Q: The target is a liver-type-like fatty acid-binding protein from Dryophthorinae, possibly one domain of it: MVQISGSYQAVSNENFLEYIKSFAVADEIAEKIANSKTPVVIEEEGDDKITITYGGQPTTYVYGQAVDVTLPTGSTVKAIATRNGNTITFNSTSIKNADVKETKTFEFSDSGLTSTSVNHKGLKAAVHYKRL

The starting minibinder is: SMSWREKLAKQAEELKNEVHRLALEKGEATEDDEDEVLELEFEDEEVRKAQIKAEIHLFFLNQYANLLPDQ

Backbone model:
């Protein structure tokens, strides 16, 4: 089993800028997000919980259980994390509109992780991270 | 100066205001509906398209806004 806990930094991506732009986000803001080098911190607790911290904002998932994820801006989604070996899948759905959704998959390896995303429009992106 | 998160929030407000403006123009809302435009059902295609655009933007705030820098 590959070690999952750690800090990860983006080193490359495929289609991530265009993916972000598809969410009706101004080009300047989308570029900031797509080029972010902010480390993602991942911490396991036992075999049933994982905490993902983006930019100092932790979210804790209990595998198989829905959680409400609220950003500092007040927006909320329902998300469920599931784990299969070295793969963690996050299914997120807008509370306001159930047709708006995203599946994100973290695939862990000895060198880092690859995040792949697909949204309700069928747009796809990948972000490759190195373990720090 | 305005932080990246404040810039994003302002964009969300502009998208909501566009839904309200179009709904007023099409006779599907009143001035009193401004705070509820994302919860209302609209028949006009332009208004519905604008509403969906705003809803997609708000979903994004949950998913990726944490990657923005603090300033």
């Amino acid at each position: 089993m590959v070690q999952i806990s750690g800090s990860y930094q983006a080193v490359s991506n495929e289609n991530f800028l265009e993916y972000i732009k598809s969410f009706a986000v101004a080009d300047e803001i989308a570029e900031k997000i797509a080029n972010s080098k902010t480390p993602v911190v991942i911490e396991e607790e036992g075999d049933d919980k994982i905490t993902i911290t983006y930019g100092g904002q932790p979210t804790t998932y209990v595998y198989g259980q829905a959680v409400d994820v609220t950003l500092p801006t007040g927006s909320t989604v329902k998300a469920i994390a599931t784990r299969n070996g070295n793969t963690i899948t996050f299914n997120s759905t807008s509370i306001k509109n159930a047709d708006v959704k995203e599946t994100k998959t973290f695939e862990f390896s000895d060198s880092g992780l690859t995040s792949t995303s697909v949204n309700h429009k069928g747009l796809k992106a990948a972000v490759h991270y190195k373990r720090l | 100066s305005m932080s990246w998160r404040e810039k994003l929030a302002k964009q969300a407000e502009e998208l909501k205001n566009e839904v309200h403006r179009l709904a007023l123009e099409k006779g599907e809302a009143t001035e009193d509906d401004e705070d509820e435009v994302l919860e209302l059902e609209f028949e006009d295609e332009e208004v519905r398209k604008a509403q969906i655009k705003a809803e997609i933007h708000l979903f994004f705030l949950n998913q990726y806004a944490n990657l923005l820098p603090d300033q």

A: Every structure and binding outcome here comes from prediction, not measurement.

Q: Does E55D/F59W make this a better binder?

A: No, a far worse one, as predicted. In the binder's second helix, Phe59 nestles between the target's Phe23 and strand residues including Val77 and Ser92. The bulkier tryptophan loses Phe23, while the shorter Asp55 loses a hydrogen bond to target Asn97. Either substitution could be responsible.

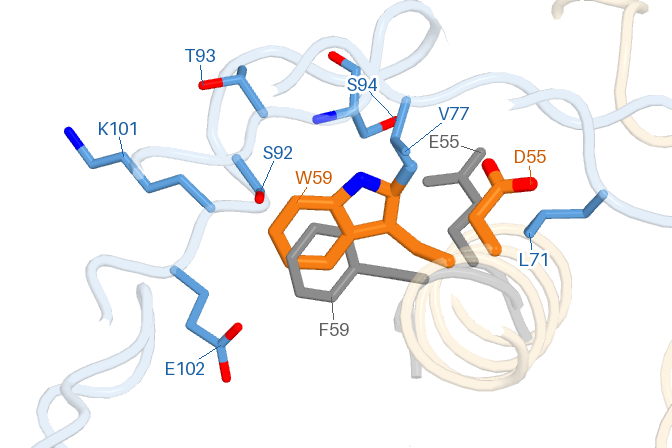
E55D/F59W near target Val77, Ser92 and Glu102, with old side chains gray, new ones orange and target residues blue. Each close-up shows one of several predicted models, with close polar atoms joined by dashes; only those that persist from model to model count as bonds in the text.

Q: Would you expect F60R to help engage the target?

A: No, it should hinder engagement. Binder Phe60 rests against the target's Ile20, Phe23, Val25 and Ile33. Arginine keeps only Phe23, and its new salt bridge to target Glu102 apparently cannot repay the lost hydrophobic contact.

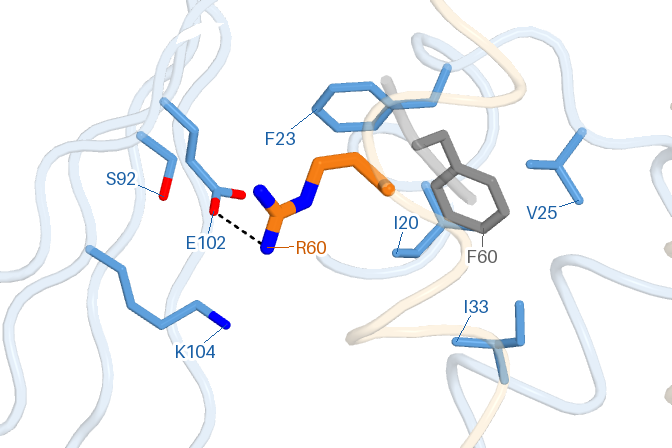
F60R with target Ile20, Phe23, Val25, Ile33 and Glu102.

Q: Any binding benefit from L8E/F59I/F60I/A65Q?

A: None, it's a large predicted liability. The candidate cannot be placed reliably on the target, so its contacts are unknown. It removes both phenylalanine rings and puts a charge where binder Leu8 met target Ile29, all plausible costs.

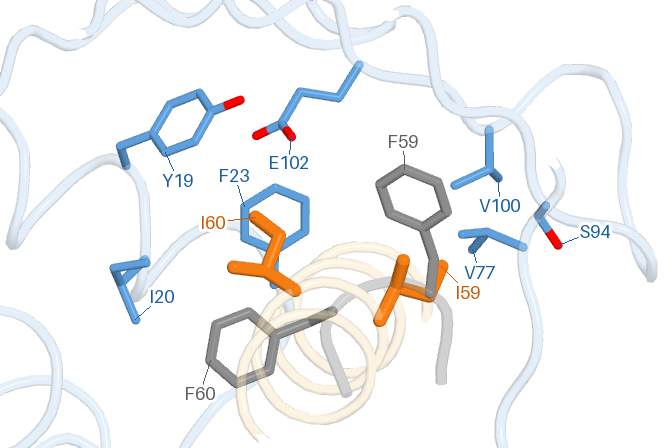
F59I/F60I overlaid on the earlier design's pose, near target Ile20, Phe23 and Val77.

Q: Does E55L/Y64H improve the binder?

A: No, it's predicted to be about the same. Leu55 trades the hydrogen bond to target Asn97 for contact with Lys96. His64 gives up tyrosine's hydrophobic contacts but still hydrogen-bonds to target Glu102. New binder contacts with target Val25 and Ser75 may offset the losses.

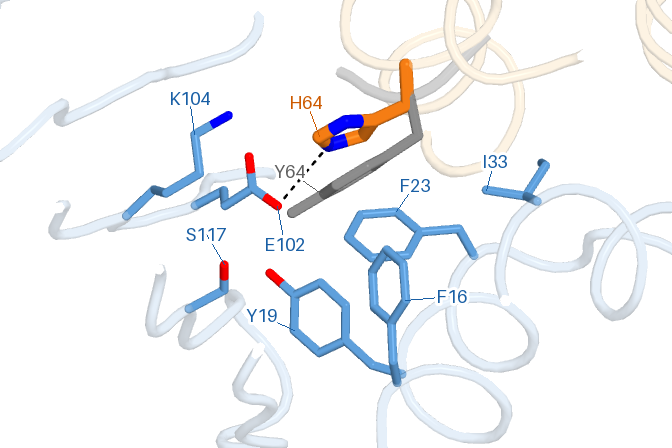
Y64H with target Phe16, Tyr19, Glu102 and Lys104.

Q: Should F60L help engagement?

A: Yes, it should, and it becomes the working design. Leucine keeps the target's Ile20, Phe23 and Val25, losing Ile33. Binder Asn62 and Leu67 gain hydrogen bonds to target Val69 and Thr38, so the smaller hydrophobe may let the helix settle differently.

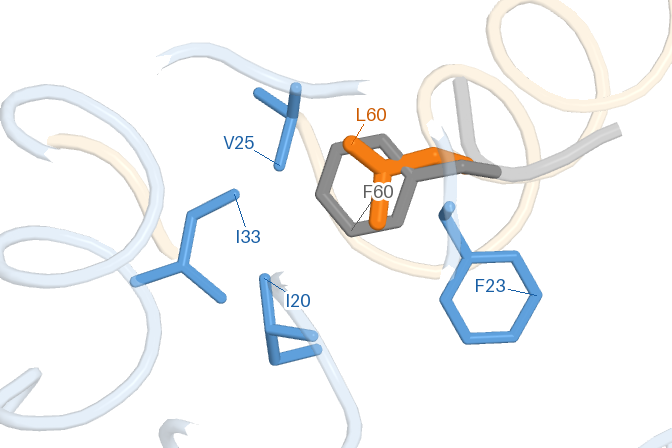
F60L with target Ile20, Phe23, Val25 and Ile33.

Q: Is there any benefit from W4Y/L61I/N62H/N66D?

A: No predicted benefit, no harm. Tyr4 loses target Ile29, Asp66 loses Gln57, and Ile61 retains Leu71. His62 gives up the hydrogen bond to target Val69 but bonds to Ser75 and reaches Thr76, perhaps balancing things.

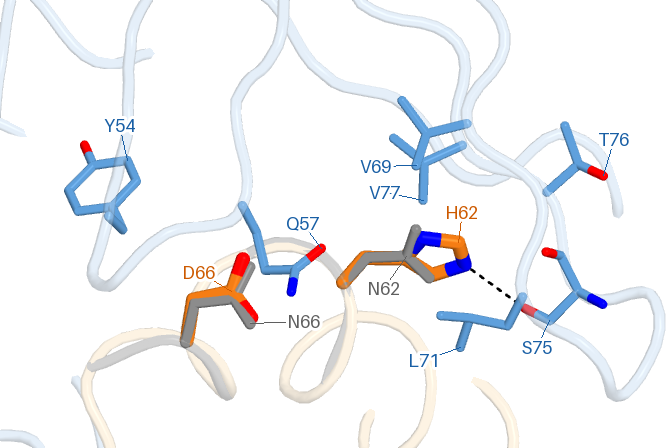
N62H/N66D with target Tyr54, Gln57, Val69, Ser75 and Thr76.

Q: Does I52E make a better binder?

A: No, the prediction is essentially unchanged. Either side chain only grazes target Asn97, so this second-helix position probably lies too far out for charge to matter.

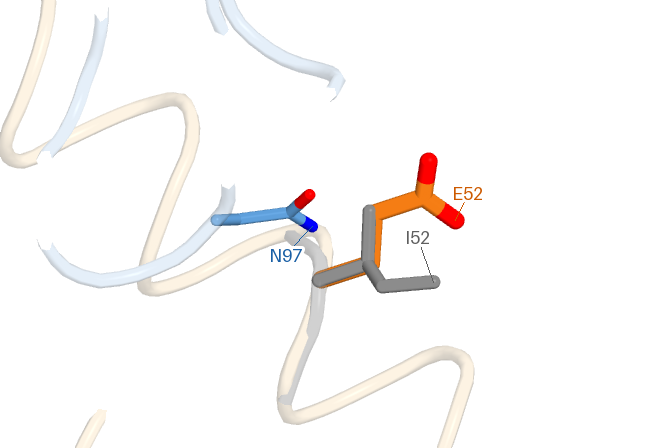
I52E beside target Asn97.

Q: Would you expect L38M/L60T/N62V/Y64F to help?

A: No, it should greatly hinder engagement. Without tyrosine's hydroxyl, Phe64 cannot hydrogen-bond to the target's Glu102 and Lys104. Val62 likewise loses bonds to Val69 and Ser75, and the small, polar Thr60 loses Ile20. Met38 stays peripheral. The missing hydrogen bonds are plausible culprits, though none is tested alone.

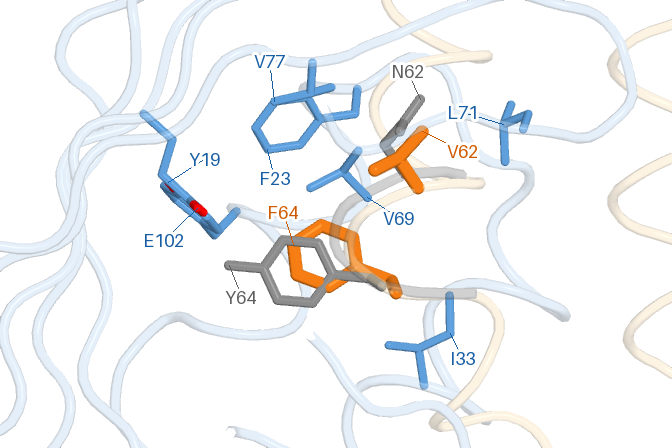
Y64F/N62V with target Phe23, Val69, Leu71 and Glu102.

Q: Any benefit from W4G/F59T/L61F/N62D?

A: None, it's predicted to be a severe liability, with no dependable binding arrangement emerging. Shrinking binder Trp4 and Phe59 removes large contact surfaces from both helices, a possible cause that cannot be separated from the other substitutions.

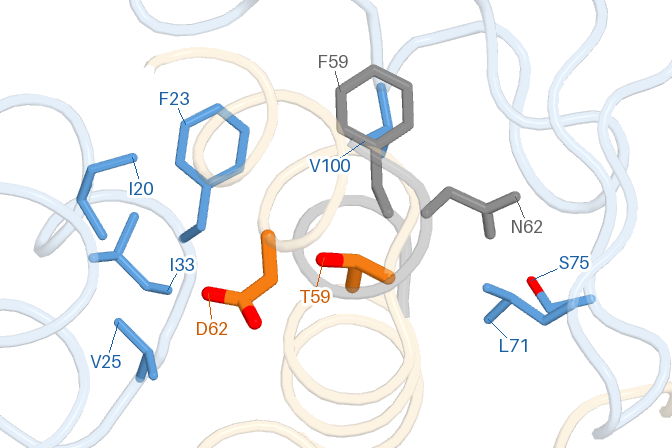
F59T/N62D superimposed on the earlier design's pose, near target Phe23, Leu71 and Val100.

Q: Does W4Y/L15Y/H57M/Q63A improve binding?

A: No, predicted binding is far worse. Ala63 cannot make glutamine's hydrogen bonds to target Ser92 and Glu102, and Met57 loses the bond to Ala24's backbone. Tyr4 and Tyr15 bond to target Glu28 and Ala24, apparently without compensating. W4Y appeared in a neutral candidate earlier, so the other substitutions look more suspect.

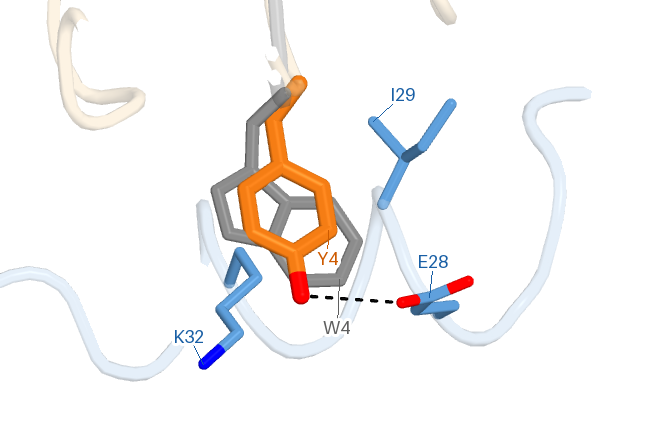
W4Y with target Glu28, Ile29 and Lys32.

Q: Should W4D help the binder engage?

A: No, it should weaken engagement. Trp4, in the binder's first helix, lies across the target's helical Glu28, Ile29 and Lys32. Aspartate forms a salt bridge with Lys32 but loses Glu28, and binder Gln11 and His57 lose contact with target Val25. A broad ring seems more useful here than a charge pair.

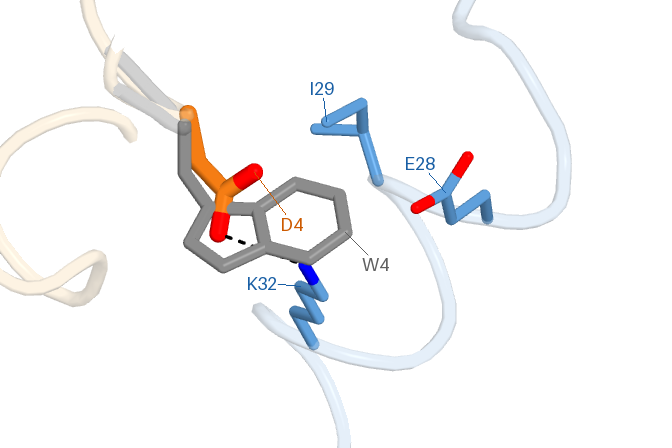
W4D with target Glu28, Ile29 and Lys32.

Q: Any binding benefit from E55Q/I56E?

A: Yes, a predicted benefit, and both substitutions join F60L in the working design. Gln55 preserves the hydrogen bond to target Asn97. Glu56 keeps isoleucine's contacts with target Phe23, Val100 and His120, adding a hydrogen bond to His120 and a salt bridge to Lys121. That charge match is a likely contributor, though the pair is only assessed together.

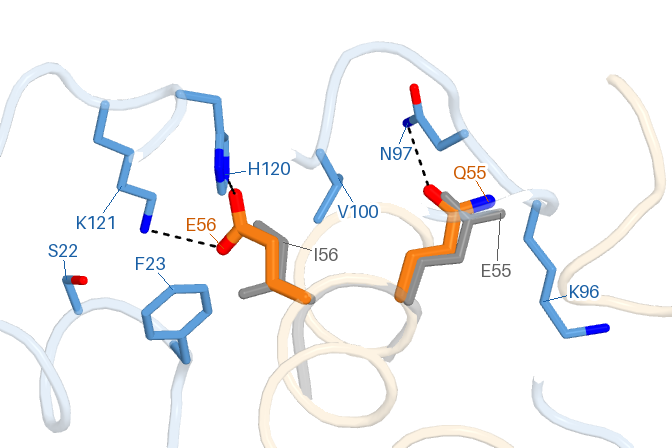
E55Q/I56E with target Phe23, Asn97, His120 and Lys121.

Q: Does L60M/L61F/L67A/L68H make a better binder?

A: No, a much worse one by prediction. Binder Leu67 and Leu68 together cover the target's Ile29, Lys32 and Ile33. Alanine and histidine abandon that patch, and the backbone bonds from position 67 to target Ser36 and Thr38 vanish, although His68 bonds to Ser36. Met60 loses target Ile20, while Phe61 keeps Leu71. Lost hydrophobic coverage probably contributes.

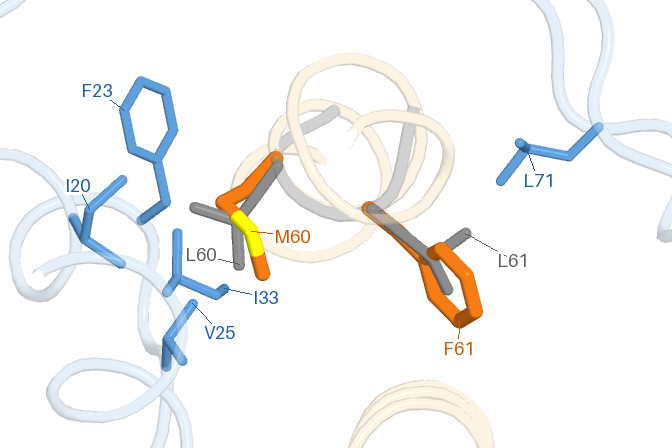
L60M/L61F with target Ile20, Phe23, Val25 and Leu71.

Q: Would you expect E39D to help?

A: No, predicted engagement seems unaffected. Both acids form a salt bridge from the binder's loop to target Lys96, whose flexibility presumably accommodates the shorter side chain.

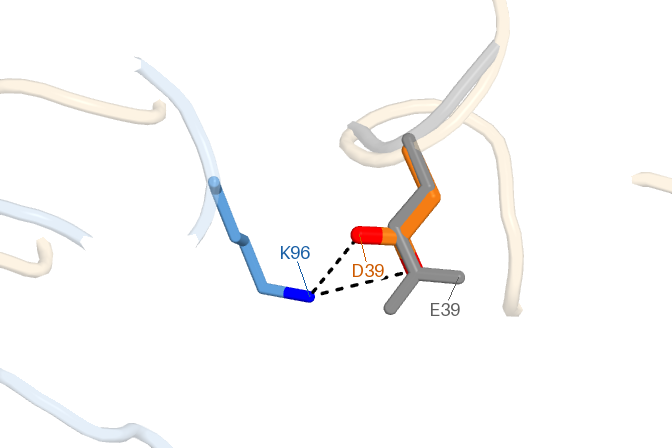
E39D with target Lys96.

Q: Any benefit from L8Q/H57M?

A: None, it's a predicted liability. Polar Gln8 only brushes target Ile29, where leucine sat snugly, while Met57 still meets Val25. Binder Gln11 also loses its hold on target Val25 and Ala26's backbone, suggesting a loosened first helix.

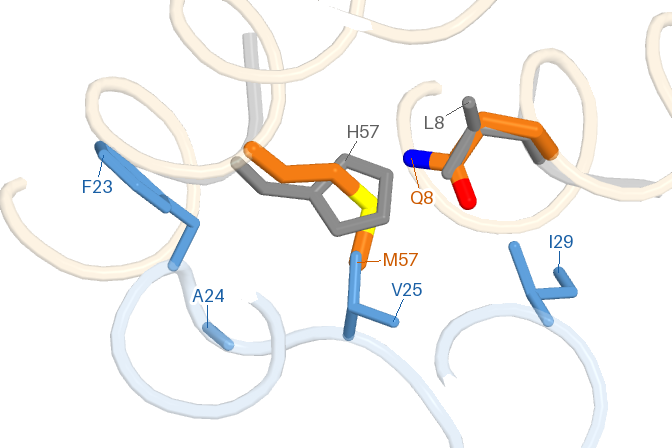
L8Q/H57M with target Ala24, Val25 and Ile29.

Q: Does R5K/E39D/L60F/N62D improve the binder?

A: Yes, it's predicted to, and it becomes the working design. Phe60 regains target Ile33, and Asp62 exchanges hydrogen bonds to Val69 and Ser75 for bonds to Thr76 and Gln57. Binder Tyr64 loses target Phe16 and Ile20. Lys5 has no steady contact, and Asp39, neutral alone, keeps its salt bridge. Since leucine beat phenylalanine earlier, the preference at 60 may depend on its neighbors, or the other substitutions may supply the gain.

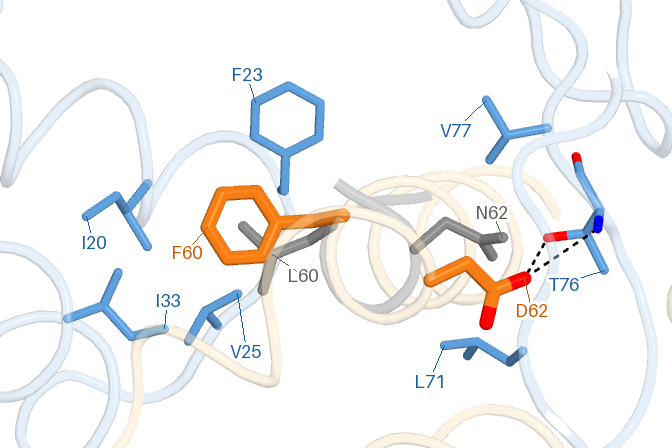
L60F/N62D with target Phe23, Ile33, Leu71 and Thr76.

Q: Which design is best overall?

A: That last one, carrying R5K/E39D/E55Q/I56E/N62D, with Phe60 restored. It is predicted to bind far better than the start, with a confidently modelled interface: SMSWKEKLAKQAEELKNEVHRLALEKGEATEDDEDEVLDLEFEDEEVRKAQIKAQEHLFFLDQYANLLPDQ

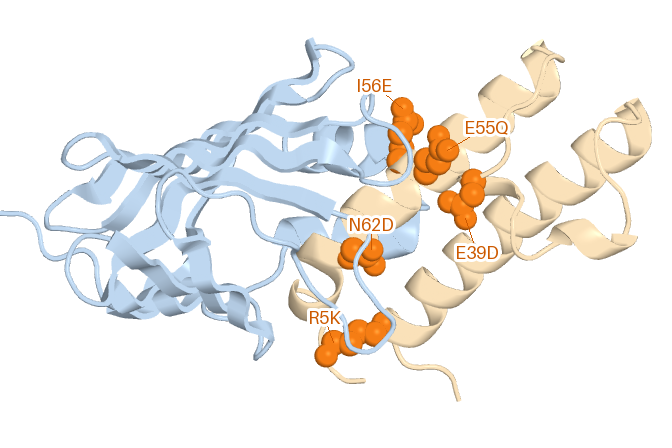
The final complex, with the target pale blue, the binder pale orange and side chains differing from the start as orange spheres.

Q: What does this target want from a binder?

A: The predictions favor a hydrophobic center around target Phe23, with phenylalanine at binder position 59 and phenylalanine or leucine at 60. They also favor binder Trp4, Leu8, Leu67 and Leu68 covering the target helix that carries Ile29 and Ile33.

Around these, they favor matched polar groups on the binder: an acid at 39 for target Lys96, Gln55 for Asn97, Glu56 for His120 and Lys121, Asp62 for Thr76, Gln63 for Ser92, and a hydrogen-bonding ring at 64 for Glu102. Much of this rests on combined substitutions.

They most directly disfavor arginine at 60 and aspartate at 4, despite the salt bridges gained. Candidates that replace Phe59, make position 8 polar, remove Leu67 and Leu68, or strip the hydrogen-bonding groups from positions 62 to 64 also fare worse, though always alongside other substitutions.